Side-chain swaps in a minibinder against NTF2-related export protein

The target is a molluscan NTF2-related export protein, or possibly one domain of it. The site lies mainly on helices, bordered by loops and a strand, and mixes hydrophobic with charged side chains.

Target sequence: MPPTEDLAAKIDQASEAGEQFAKLYYETFDKKRHMLNKLYLDSATMVWNGNGVSGLESIQKYLEGLPVTEHRMESLDCQPISDKVSGGQFSIIVKTYGTVKYQNRKAKTFHQNFMLTSQNNVWKVVSDSFRFQD

Starting minibinder, 72 residues: SRRRIRRLYRRLLRLSSDSDSQVIIQLFMMAVKATKDKKKKRKLYEEVSKELSTKEEKKEMKELLDAILEDQ

Nothing here has been assayed: all structures and effects on binding are computed predictions.

At the start, the binder's second helix lies against target residues including Leu24, Met35 and Leu39, while its third helix reaches target Lys38. Every swap is in the binder, and each mutant is made from and compared with the parent sequence, meaning the best design so far.

(1) With arginine in place of Ile24, isoleucine in place of Leu44 and aspartate in place of Glu51, the mutant scores far below the parent sequence. In the parent, Ile24 rests against target Met35 and Lys38, and Glu51 forms a salt bridge with that lysine. The mutant has no reliable predicted pose. Adding positive charge near the lysine while shortening its partner may be unfavorable.

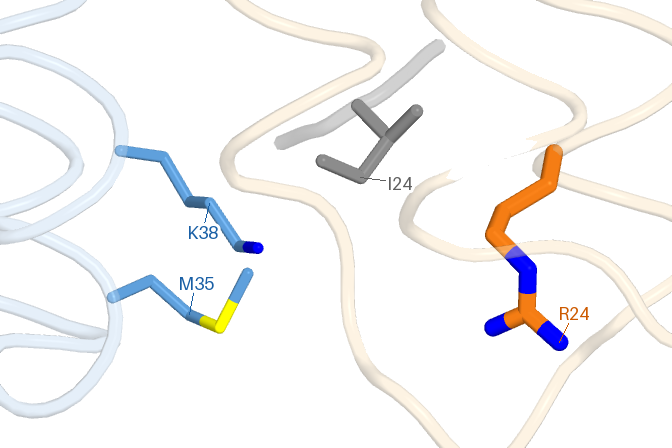
Arginine (new, orange) in place of Ile24 (old, gray), overlaid on the parent pose, with target Met35 and Lys38 (blue). Dashes in these pictures mark polar contacts in a single prediction; the text goes by what most predictions agree on, which may be fewer bonds.

(2) Alanine in place of Ser19, asparagine in place of Asp20 and aspartate in place of Glu51 together score far below the parent. Asp20 ordinarily hydrogen-bonds to target His34 and lies against target Met35. Disturbing both this contact and the Glu51 salt bridge could explain the loss, though the mutant cannot be placed with confidence.

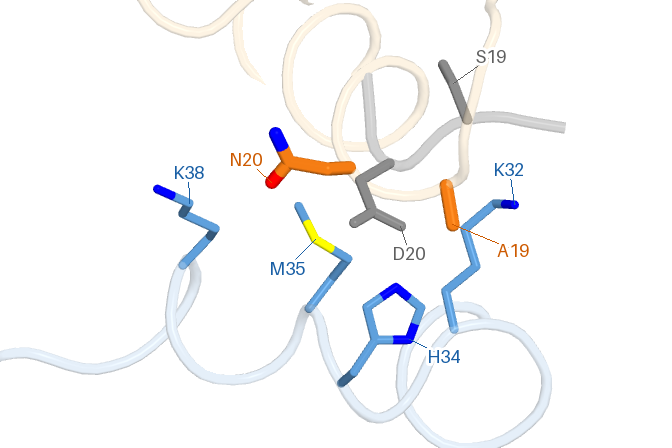
Asparagine in place of Asp20 and alanine in place of Ser19, overlaid on the parent pose near target Lys32, His34 and Met35.

(3) A mutant carrying tryptophan in place of both Ser17 and Asp20, with phenylalanine in place of Val23, scores far below the parent. The compact Asp20 and Val23 both sit against target Met35, where large rings may not fit. No dependable pose is available to check this.

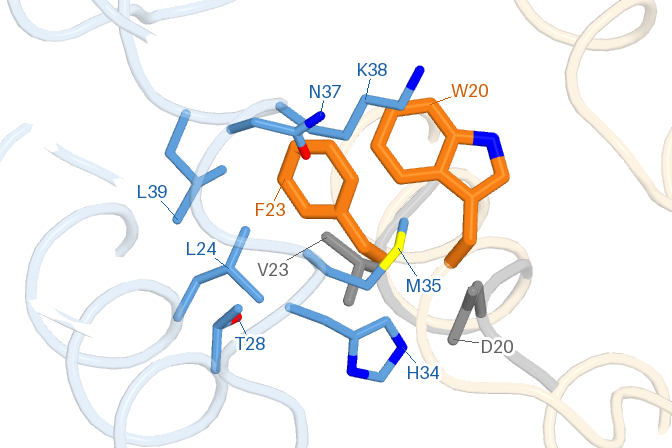
Phenylalanine in place of Val23 and tryptophan in place of Asp20, overlaid on the parent pose near target His34 and Met35.

(4) Serine in place of Lys50 scores far below the parent, and the binder's placement becomes uncertain. This third-helix lysine has no consistent contact with the target, so the contacts do not explain the result.

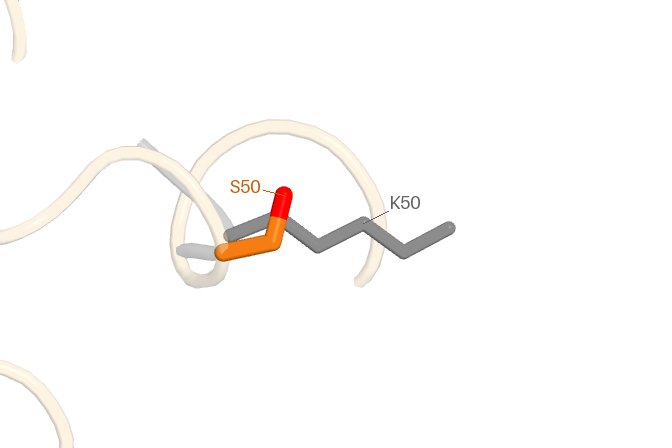
Serine in place of Lys50, overlaid on the parent pose, with no target residue near enough to draw.

(5) Glutamate in place of Asp20 puts the score far below the parent's, with no trustworthy pose. The charge is preserved and the side chain is only a methylene longer, which suggests that the fit against target His34 and Met35 depends on reach and geometry.

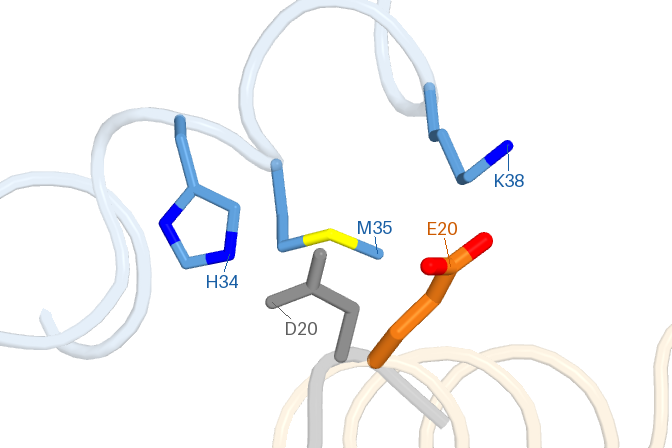
Glutamate in place of Asp20, with target His34, Met35 and Lys38.

(6) Valine in place of Gln26, combined with lysine in place of Met30, scores far below the parent. Both positions face the target from the second helix: Gln26 meets target Leu24, and Met30 meets target Gln20 and Phe21. The mutant's pose is unresolved, but burying a charge in this largely hydrophobic patch is plausibly costly.

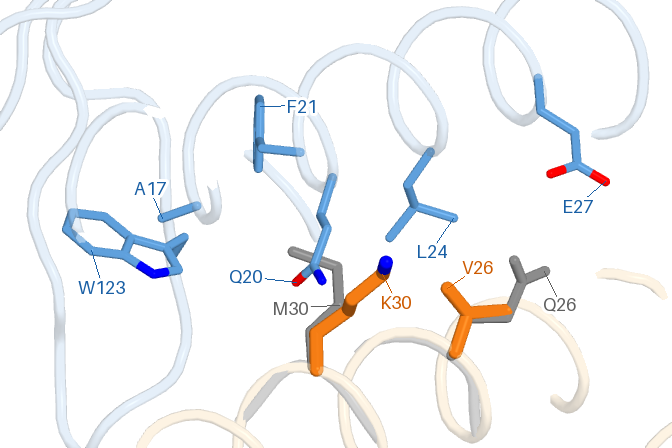
Lysine in place of Met30 and valine in place of Gln26, overlaid on the parent pose near target Gln20, Phe21 and Leu24.

(7) Lysine in place of Gln26, combined with tyrosine in place of Val48, scores above the parent. Lys26 keeps the contact with target Leu24 and adds a salt bridge to target Glu27, a setting suited to a hydrocarbon stem with a charged tip. On the third helix, Tyr48 reaches target Val122, whereas valine had no lasting contact. Either swap may contribute, and both are carried forward.

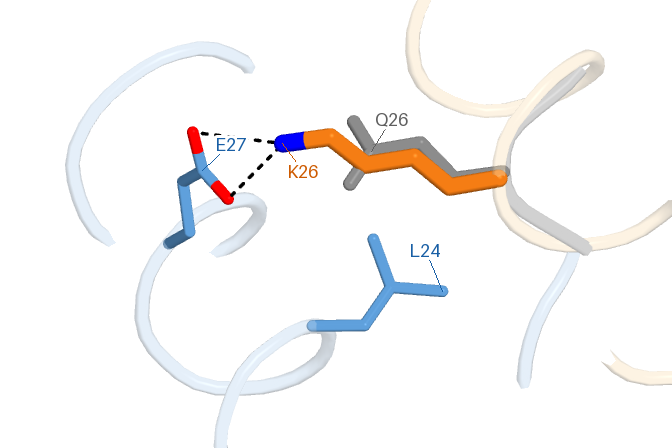
Lysine in place of Gln26, with target Leu24 and Glu27.

(8) With aspartate in place of Ser19, the mutant scores far below the parent and cannot be positioned reliably. The serine sits in a loop and only grazes target Lys32. An acid might seem suitable beside a lysine, and the contacts leave the loss unexplained.

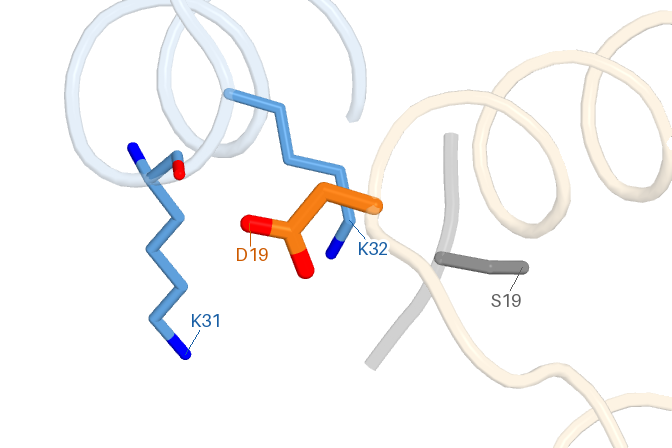
Aspartate in place of Ser19, overlaid on the parent pose near target Lys31 and Lys32.

(9) Glycine in place of Ala31, glutamine in place of Ala34 and isoleucine in place of Lys41 score far above the parent. Ala34, at the end of the second helix, only brushes target Asn121, whereas the longer glutamine lies against target Trp123. Gly31 has less contact with target Asn121 than alanine does, and binder position 41 makes no steady contact either way. Added packing and room for a closer approach are possible causes, but no swap is isolated. All three enter the parent sequence.

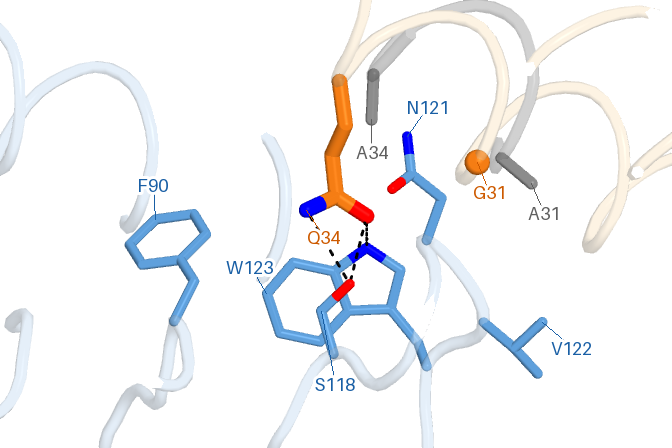
Glutamine in place of Ala34 and glycine in place of Ala31, with target Asn121 and Trp123.

(10) Isoleucine in place of Met30 scores above the parent and is kept. It retains methionine's contacts with target Gln20, Phe21 and Trp123 and adds target Ala17. Nearby, binder Leu27 now meets target Phe21, and binder Gln34 gains packing and a backbone hydrogen bond with target Gln13. The branched side chain appears to seat the helix more snugly.

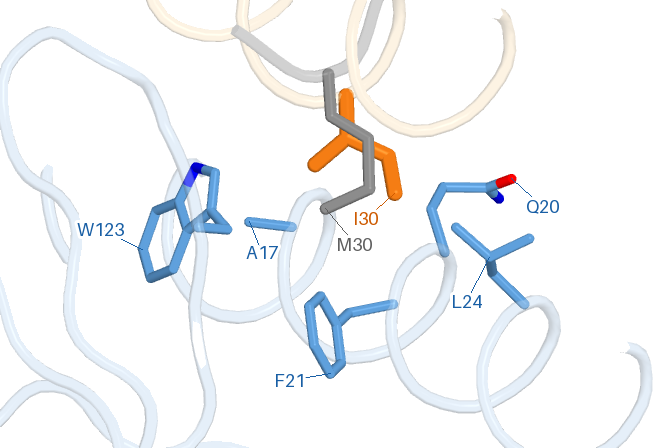
Isoleucine in place of Met30, with target Ala17, Gln20, Phe21 and Trp123.

(11) Threonine in place of Gln22 and valine in place of Ile30 give a score below the parent's. Binder position 22 remains marginal to target Lys32, while Val30 loses target Ala17 and Phe21. Also lost are the backbone hydrogen bond between binder Ser17 and target Lys32, and the salt bridge between binder Lys33 and target Glu16. Valine probably underfills the pocket, although it is not tested alone.

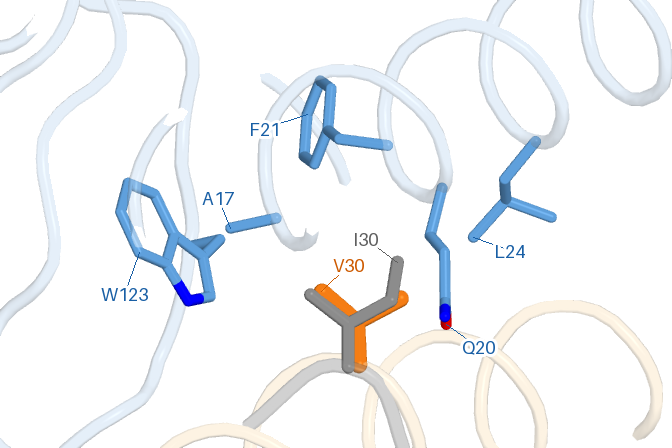
Valine in place of Ile30, with target Ala17, Gln20, Phe21 and Trp123.

(12) The mutant with serine in place of Asp20 and phenylalanine in place of both Leu27 and Ile30 scores far below the parent. The pose shifts, and Ser20 hydrogen-bonds to target Lys32 instead of target His34. Phe27 leaves target Phe21 and spreads onto target Thr28, Met35 and Lys38, while Phe30 loses target Ala17 and Trp123. The rings may be too bulky for the original fit, though removing Asp20 could also be responsible.

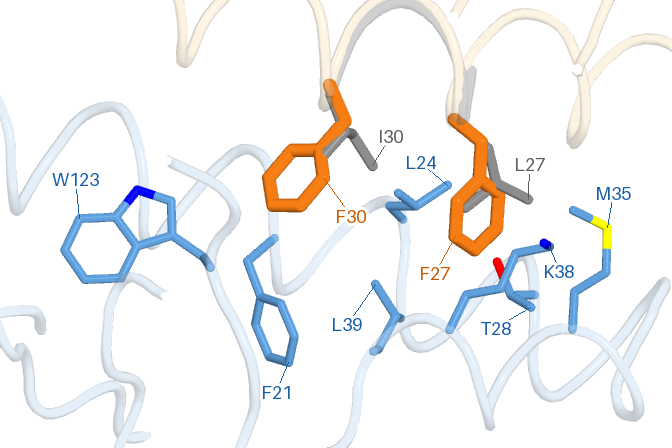
Phenylalanine in place of Leu27 and Ile30, with the parent overlaid on the new pose near target Phe21, Leu24 and Met35.

(13) Arginine in place of Leu44 scores far below the parent. From the third helix it still contacts target Asn121 and Val122, and it adds packing and a hydrogen bond to the backbone of target Asn120. The contacts alone do not account for the drop; partly burying a charge may cost more than the new bond returns.

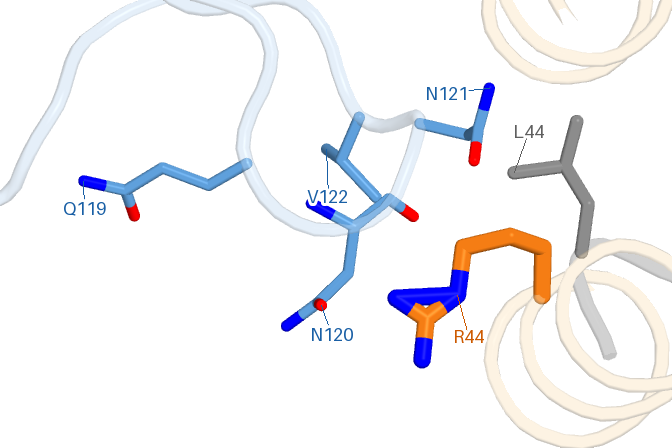
Arginine in place of Leu44, with target Asn120, Asn121 and Val122.

(14) Tyrosine in place of Lys26, with threonine in place of Leu44, scores far below the parent. Tyr26 stays against target Leu24 but forfeits the salt bridge to target Glu27. Thr44 hydrogen-bonds to the backbone of target Asn120 but no longer reaches target Val122. Elsewhere, binder Ile30 loses target Phe21, and the polar links from binder Ser17 and Lys33 disappear. New contacts from binder Lys43 and Glu47 apparently do not compensate.

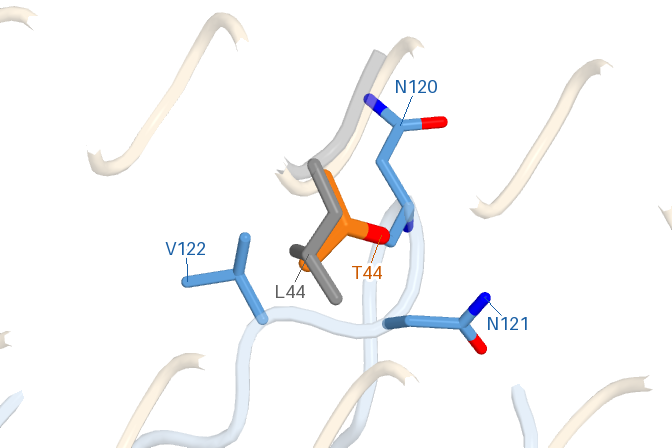
Threonine in place of Leu44, with target Asn120, Asn121 and Val122.

(15) Glutamine in place of Glu51 scores about level with the parent, which is retained. A hydrogen bond replaces the salt bridge to target Lys38, suggesting that a polar group of this reach suffices without the charge.

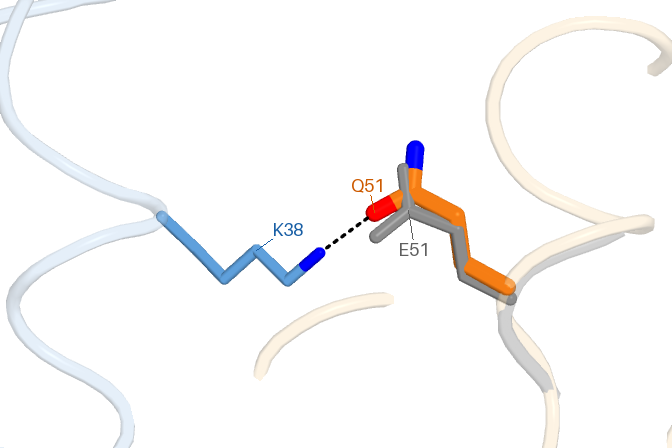
Glutamine in place of Glu51, with target Lys38.

(16) With tyrosine in place of Asp20 and serine in place of Thr35, the score falls far below the parent's, and no credible pose emerges. Thr35, in a loop, normally rests on target Asn121. Its share is unknown, but losing the aspartate's fit at target His34 would be consistent with the earlier swaps of Asp20.

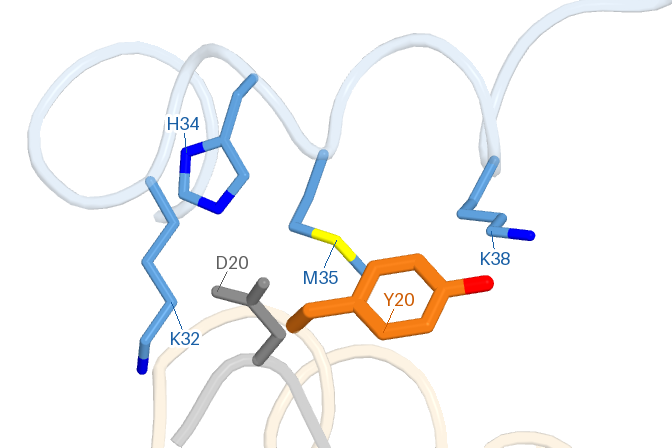
Tyrosine in place of Asp20, overlaid on the parent pose near target His34 and Met35.

(17) Methionine in place of both Gln34 and Lys43 scores below the parent. Met34 keeps the packing against target Gln13, Ala17 and Trp123 and adds target Phe90, but the hydrogen bonds with target Gln13 vanish. Met43 gives up a faint contact with target Asn120, and binder Ser17 loses its bond to target Lys32. Glutamine's hydrogen bonding may be worth more than the extra hydrophobic contact.

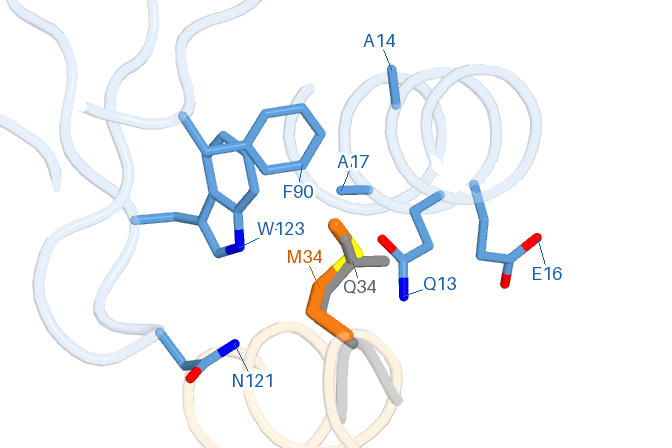
Methionine in place of Gln34, with target Gln13, Ala17, Phe90 and Trp123.

The best design is mutant 10, which scores far above the start and has a confidently predicted interface. It carries the new residues Lys26, Ile30, Gly31, Gln34, Ile41 and Tyr48.

Final sequence: SRRRIRRLYRRLLRLSSDSDSQVIIKLFMIGVKQTKDKKKIRKLYEEYSKELSTKEEKKEMKELLDAILEDQ

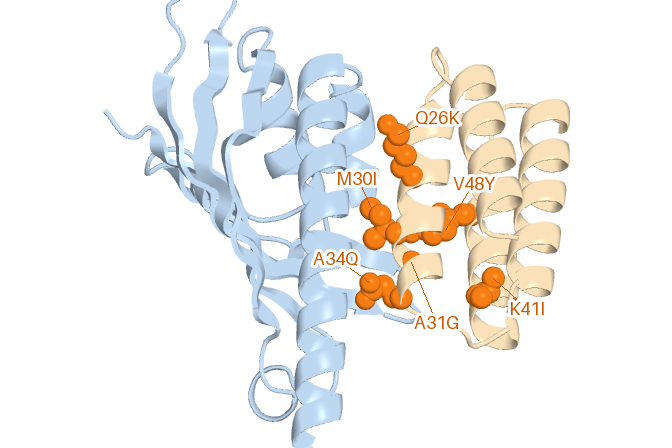
The final complex, with the target pale blue, the binder pale orange and side chains that differ from the start as orange spheres.

The predictions favor a second helix with an aliphatic face: binder Val23, Ile24 and Leu27 cover the patch around target Leu24, Met35 and Leu39, and binder position 30 prefers isoleucine to methionine beside target Phe21 and Trp123. Polar residues frame this face, with binder Asp20 at target His34, binder Lys26 and Lys33 at target Glu27 and Glu16 respectively, and binder Gln34 at target Gln13. On the third helix, the favored design sets Leu44 and Tyr48 against target Val122, and either glutamate or glutamine at position 51 serves target Lys38.

In the binder, the predictions argue against replacing Asp20, even with glutamate, and against arginine at 44, aspartate at 19 or serine at 50. Less certainly, because the evidence comes from combined swaps, they disfavor aromatic rings at 23, 26, 27 and 30, positive charge at 24 or 30, and smaller side chains at 30 or 44.